Interviewer: The target is the bacterial UPF0235 protein D0433_08540: MSGKYIAVYVHPRARQRRIALRGENRYEVWVPEAPADGAANKAVQRLLAEALTVAPSRLALIRGHTSRKKVFQLMSA

The starting binder is this nanobody: QVQLVETGGGLVQPGGSLRLSCTASGFTFSLRAMTWYRQAPGKQRELVAVISSSGSIKNYTDSVRGRFTISRDNTKNMVYLQMNSLKPEDTAVYYCNVYDSDSWGQGTQVTVSS

The two are predicted to dock like this:
Amino acid sequence: MSGKYIAVYVHPRARQRRIALRGENRYEVWVPEAPADGAANKAVQRLLAEALTVAPSRLALIRGHTSRKKVFQLMSA
Amino acid sequence: QVQLVETGGGLVQPGGSLRLSCTASGFTFSLRAMTWYRQAPGKQRELVAVISSSGSIKNYTDSVRGRFTISRDNTKNMVYLQMNSLKPEDTAVYYCNVYDSDSWGQGTQVTVSS
Repeated sequence: MSGKYIAVYVHPRARQRRIALRGENRYEVWVPEAPADGAANKAVQRLLAEALTVAPSRLALIRGHTSRKKVFQLMSA
Repeated sequence: QVQLVETGGGLVQPGGSLRLSCTASGFTFSLRAMTWYRQAPGKQRELVAVISSSGSIKNYTDSVRGRFTISRDNTKNMVYLQMNSLKPEDTAVYYCNVYDSDSWGQGTQVTVSS
């Protein structure tokens, strides 16, 4: 399989930026950004990229653009 | 090519502690996130912990949070897993790896039994 899917449950408007591992390729993420206009989505992407030490461009949001339940695909380098 | 050598496993009693070590080579270690996985007999390999390249972000699966600590030494190309309060359910072969890699070492056996 040439791609890896990462499920994320998101808490927008959080007081602190936080990431927690919940299972194989499953994370829970807290970001202060509001859920509107993709701000939370970009913040989640950056935090996940930092935690996994991958370039943010390798993480494509493929599901849940307007949902707290999101799926990112980890693209090949 | 990525090479991973796990050491430090052994037989311990419930409640005991072990420190696993992993020596890594064949890639730029300081630029990659590292992981620990484990595989119990008859089960699929499962992720245990992840550490970012700098060591600043550490994450654990729920079953080990509060008991296991992942750490790294980028000057020695080593990653560690400190395992405290060990339970029989922790019995498995433990593997380190580079995040998002299919290269595996032989692993190190951890057996928790009275």

Where do they meet?

Designer: Every structure and binding effect here is computed rather than measured. The target offers a helix carrying Glu50, Ala51 and Leu52, followed by Thr53 and Val54 in a loop and Arg58 in another helical stretch. Its strands contribute Lys4, Ile19, Leu21, Arg22 and Leu74. The nanobody, numbered sequentially, uses its framework and all three binding loops, the CDRs. Each trial is compared with the best design so far, the reference.

Interviewer: What does Asp100→Glu do in CDR3?

Designer: Asp100 forms a salt bridge with target Arg58 and rests against target Leu74. The modelled interface deteriorates, and the variant has no dependable placement. The charge is unchanged, so the extra length may fit poorly in this design.

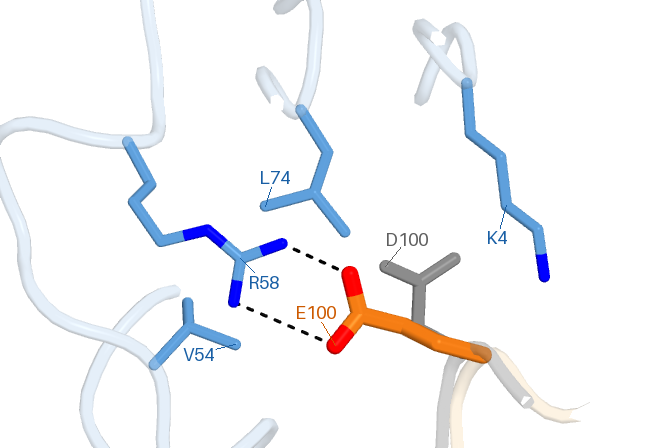
Binder Asp100→Glu, with the old side chain gray, the new one orange, and target Lys4, Val54, Arg58 and Leu74 blue. Throughout, dashed lines are the polar contacts of just the one model drawn; the discussion ignores those that don't recur across predictions.

Interviewer: And Ser52→His with Ile57→Asp, in CDR2?

Designer: Ser52 grazes target Glu50, Ala51 and Thr53, while Ile57 lies against the first two. The pair is predicted to be damaging, leaving the binding geometry uncertain. Aspartate may be repelled by target Glu50, though the histidine could also be responsible.

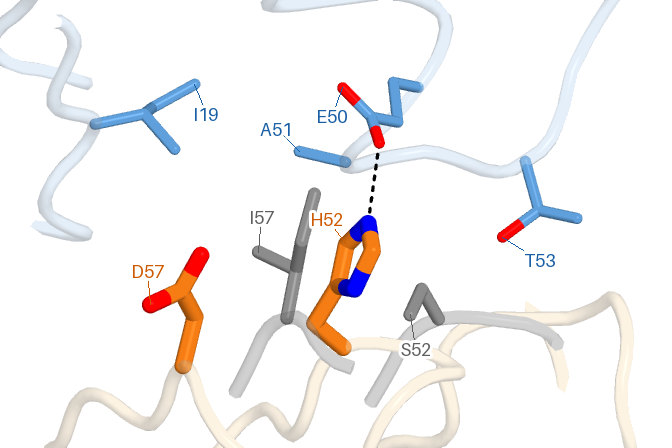
Binder Ser52→His and Ile57→Asp with target Ile19, Glu50, Ala51 and Thr53.

Interviewer: What about Gly55→Ala and Ser56→Arg?

Designer: Neither CDR2 residue has a lasting contact with the target. The modelled interface improves, making this the reference. Arg56 gains a salt bridge to target Glu50, the likeliest cause, although Ala55 could influence the loop while still making no steady contact.

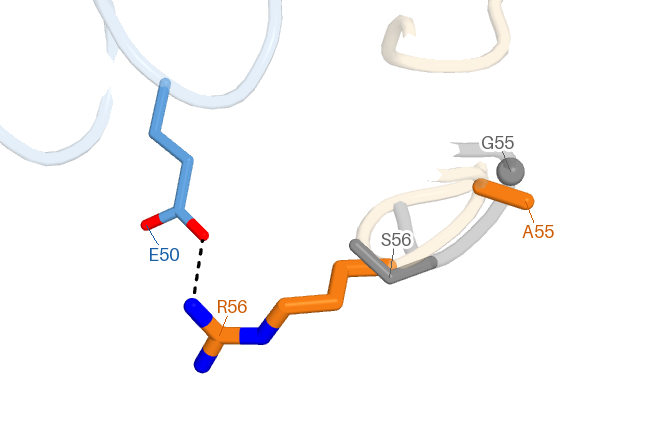
Binder Ser56→Arg and Gly55→Ala with target Glu50.

Interviewer: How do Leu31→Ile, Ala33→Leu and Arg56→Lys fare?

Designer: In CDR1, Leu31 brushes target Thr53 and Ala33 sits against target Leu52; Arg56 has its bridge to target Glu50. The modelled interface deteriorates sharply, and no reliable arrangement emerges. Leucine may be too bulky for the alanine's place, but this trial cannot separate the swaps.

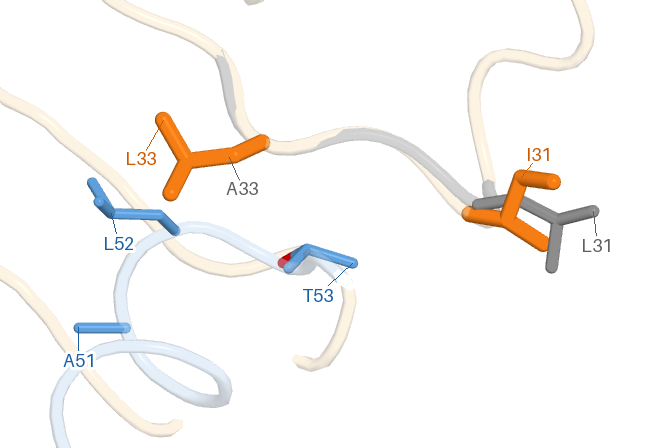
Binder Ala33→Leu and Leu31→Ile, overlaid on the earlier pose, with target Ala51, Leu52 and Thr53.

Interviewer: And Ser52→Thr with Arg56→Ala?

Designer: Ser52 now leans on target Ala51, and Arg56 pairs with target Glu50. These swaps are predicted to be very damaging. The new contacts are uncertain, but alanine cannot form a salt bridge, which plausibly contributes.

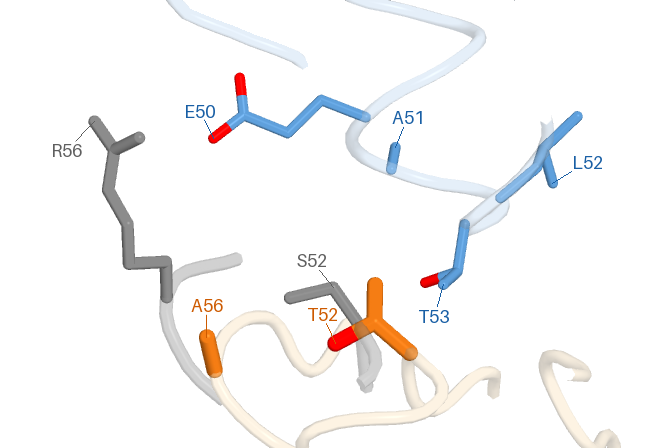
Binder Ser52→Thr and Arg56→Ala with target Glu50 through Thr53.

Interviewer: What happens with Ser53→Tyr, Arg56→Glu and Tyr99→Phe?

Designer: Ser53 in CDR2 has a backbone hydrogen bond with target Thr53, Arg56 bridges to target Glu50, and Tyr99 in CDR3 covers target Leu52, Val54 and Leu74. The modelled interface deteriorates greatly, with no convincing placement. Repulsion between Glu56 and target Glu50 is one suspect, alongside added bulk at binder position 53 and the hydroxyl lost at 99.

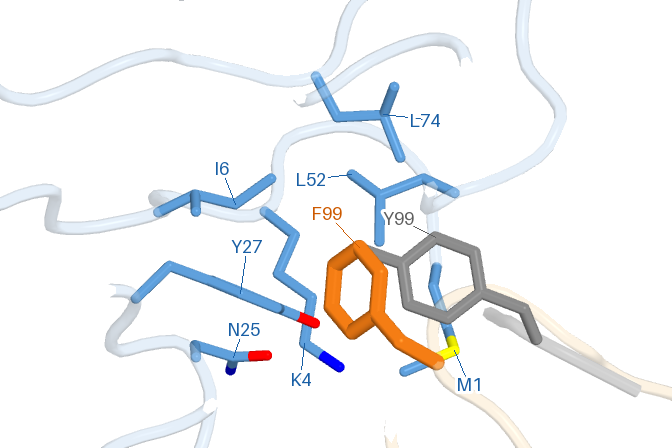
Binder Tyr99→Phe with target residues including Lys4, Tyr27, Leu52 and Leu74.

Interviewer: What about Asp100→Ala alone?

Designer: In this reference, Asp100 bridges to target Lys4 and Arg58 and contacts target Met1 and Leu74. The swap is predicted to be damaging. Alanine only skims those last two residues and loses the bridges, suggesting that this positively charged patch favors an acidic partner.

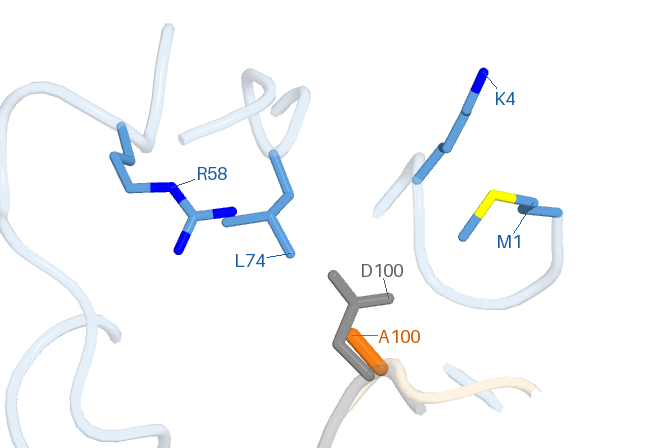
Binder Asp100→Ala with target Met1, Lys4, Arg58 and Leu74.

Interviewer: And Ser52→Asn?

Designer: Ser52 rests on target Ala51. Asparagine is predicted to be advantageous and joins the reference. It keeps that contact and adds a hydrogen bond to the backbone of target Glu50, probably because its amide reaches farther than serine's hydroxyl.

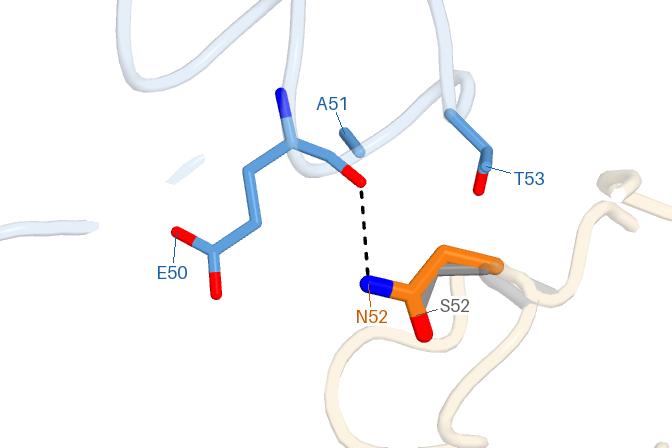
Binder Ser52→Asn with target Glu50, Ala51 and Thr53.

Interviewer: What follows from Asn52→Ser with Asp102→Glu?

Designer: Asn52 makes that hydrogen bond, while Asp102 in CDR3 hardly reaches target Met1. The modelled interface deteriorates severely, and the pose becomes uncertain. Undoing the previous gain likely explains part of this; Glu102 may add a cost of its own.

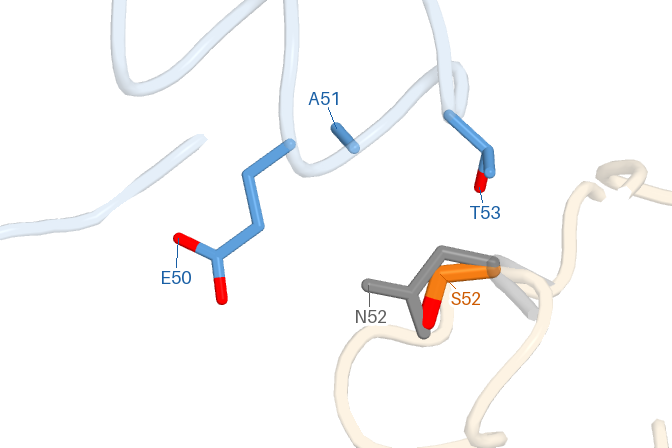
Binder Asn52→Ser with target Glu50, Ala51 and Thr53.

Interviewer: How about Leu31→Lys, Ser53→Ala and Asp100→Glu together?

Designer: Leu31 grazes target Thr53, Ser53 lies against it with a backbone hydrogen bond, and Asp100 engages target Arg58 and Leu74. The modelled interface improves, and all three swaps carry forward. The new residues make the same contacts, so these do not explain the gain. Glu100 alone is predicted to be damaging in the starting design, so either its effect depends on context or the accompanying swaps outweigh it.

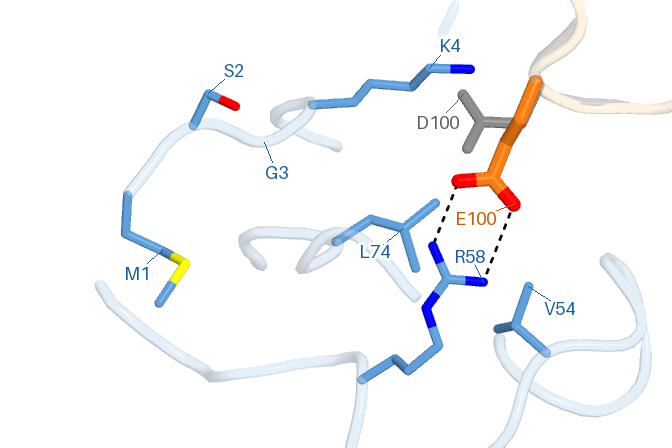
Binder Asp100→Glu with target residues including Lys4, Val54, Arg58 and Leu74.

Interviewer: What does Ile57→Arg do?

Designer: Ile57 lies along the target helix at Glu50 and Ala51. Arginine is predicted to be highly damaging and yields no trustworthy pose. Despite the nearby acid, this spot seems to prefer compact hydrophobic packing to a long, charged side chain.

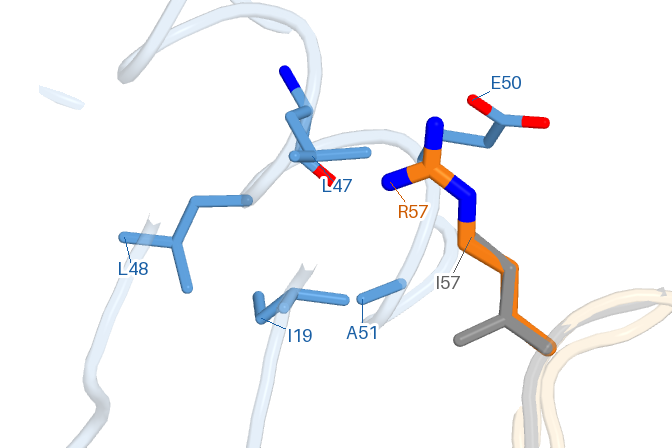
Binder Ile57→Arg, overlaid on the earlier pose, with target Ile19, Leu47, Leu48, Glu50 and Ala51.

Interviewer: And Arg32→Leu, in CDR1?

Designer: Arg32 makes only glancing contact with target Thr53. With leucine, the modelled interface deteriorates markedly. That light touch remains, but binder Asn59 shifts its packing from target Leu21 to Ile19, and binder Tyr99 loses target Val54. The effect may be indirect, with arginine helping to position the loops.

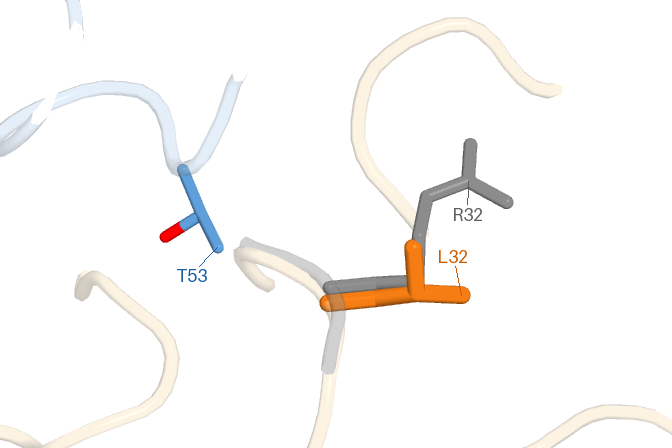
Binder Arg32→Leu with target Thr53.

Interviewer: What about Val50→Ile, Asn52→His and Ala53→Val, all in CDR2?

Designer: Val50 lightly touches target Tyr27, Ala51 and Leu52, while Asn52 and Ala53 hydrogen-bond to target Glu50 and Thr53, respectively. The combination is predicted to be severely damaging, and its contacts cannot be read reliably. Each swap adds bulk, so crowding against the helix end is plausible.

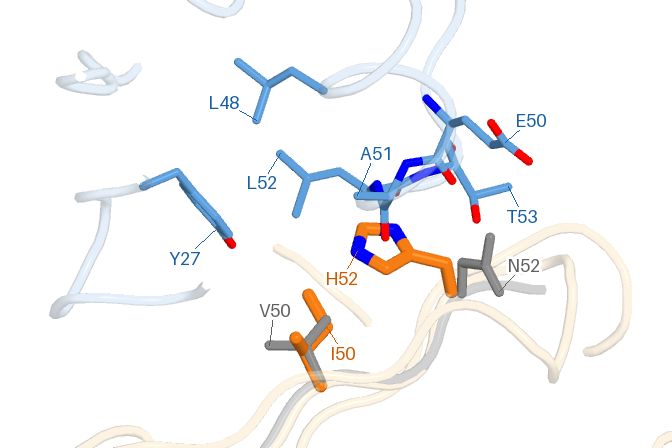
Binder Asn52→His and Val50→Ile, overlaid on the earlier pose, with target Tyr27, Leu48 and Glu50 through Thr53.

Interviewer: And Arg32→His with Arg56→Phe?

Designer: Arg32 skims target Thr53, and Arg56 pairs with target Glu50. Here the modelled interface deteriorates steeply. His32 keeps the faint contact, while Phe56 merely brushes the glutamate. The lost salt bridge is a likely cause, but replacing Arg32 may matter too, as it does with leucine.

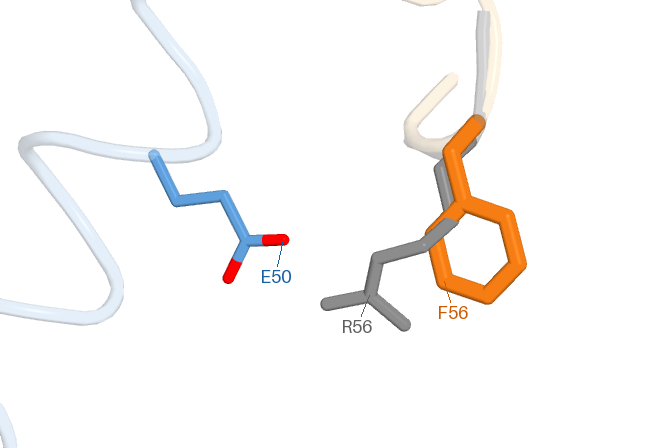
Binder Arg56→Phe with target Glu50.

Interviewer: How does Asn59→Thr fare?

Designer: Asn59, in CDR2, sits against target Leu21 and hydrogen-bonds to its backbone. The swap is predicted to be advantageous, giving a new reference. Thr59 trades those contacts for packing against target Ile19. Its methyl group may suit that hydrophobic side chain well enough to offset the lost bond.

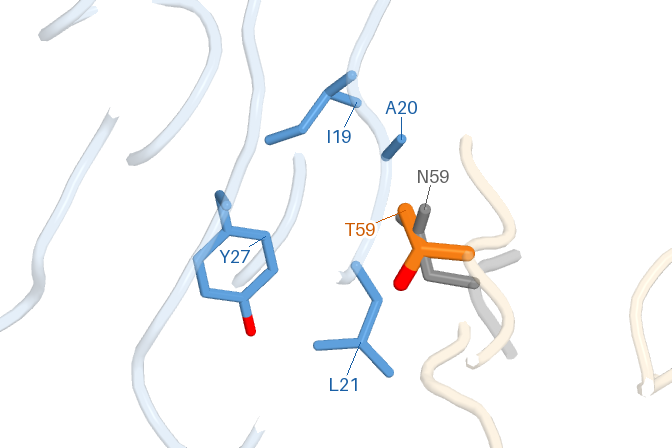
Binder Asn59→Thr with target Ile19, Ala20, Leu21 and Tyr27.

Interviewer: And Asn52→Leu with Thr59→Val?

Designer: Asn52 bonds to the backbone of target Glu50 and touches target Ala51, while Thr59 rests on target Ile19. The modelled interface deteriorates greatly, with no settled pose, so the reference stands. Leucine's side chain cannot make asparagine's hydrogen bond, a likely cost, though losing threonine's hydroxyl may also count.

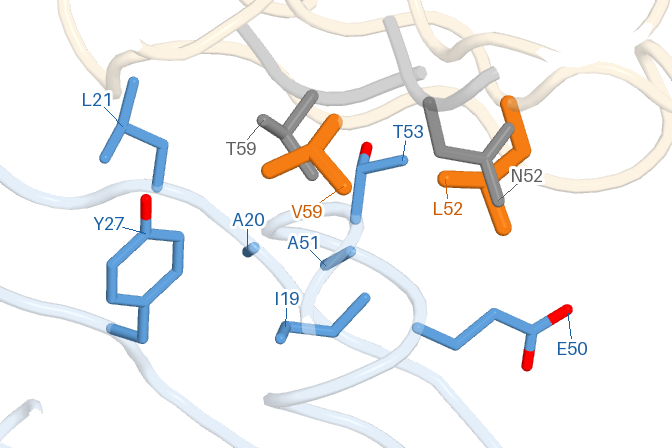
Binder Thr59→Val and Asn52→Leu with target residues including Ile19, Leu21, Glu50 and Ala51.

Interviewer: Which design comes out best overall?

Designer: It carries Leu31→Lys, Ser52→Asn, Ser53→Ala, Gly55→Ala, Ser56→Arg, Asn59→Thr and Asp100→Glu. Its modelled interface improves greatly on the start and is predicted with confidence. Its sequence is: QVQLVETGGGLVQPGGSLRLSCTASGFTFSKRAMTWYRQAPGKQRELVAVINASARIKTYTDSVRGRFTISRDNTKNMVYLQMNSLKPEDTAVYYCNVYESDSWGQGTQVTVSS

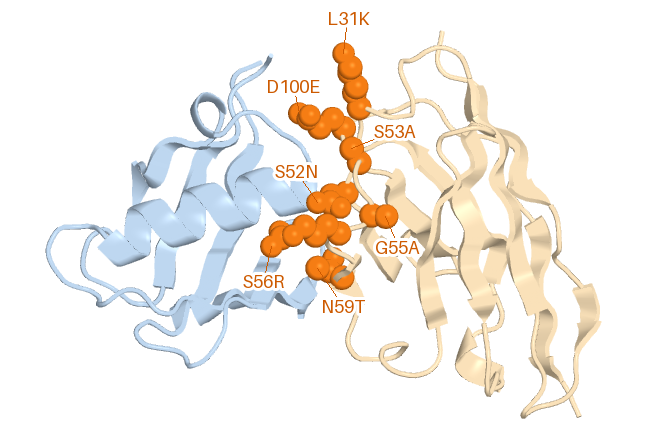
The whole final complex, with the target pale blue, the binder pale orange and side chains that differ from the start as orange spheres.

Interviewer: So what does this target want from a binder?

Designer: The predictions favor a close fit between CDR2 and the end of the target helix. That means an amide at binder position 52 for the backbone of target Glu50, arginine at 56 for its charge, hydrophobic isoleucine at 57, and a small residue at 53 against target Thr53. Nearby, binder Thr59 suits target Ile19. In CDR3, they favor keeping Tyr99 over target Leu52, Val54 and Leu74, where it also hydrogen-bonds to target Lys4, and an acid at binder position 100 facing target Arg58.

Small binder Ala33 meets target Leu52, while framework Tyr37, Leu47 and Asp62 meet target Glu24, Leu21 and Arg22, respectively, though those framework positions are untested.

The predictions argue against charge at binder position 57, removing the acid at 100, and replacing Arg32, however slight its contact looks. Extra bulk at binder positions 33 and 53, histidine or leucine at 52, and loss of Arg56 also appear unfavorable, with less certainty because those swaps always come with others.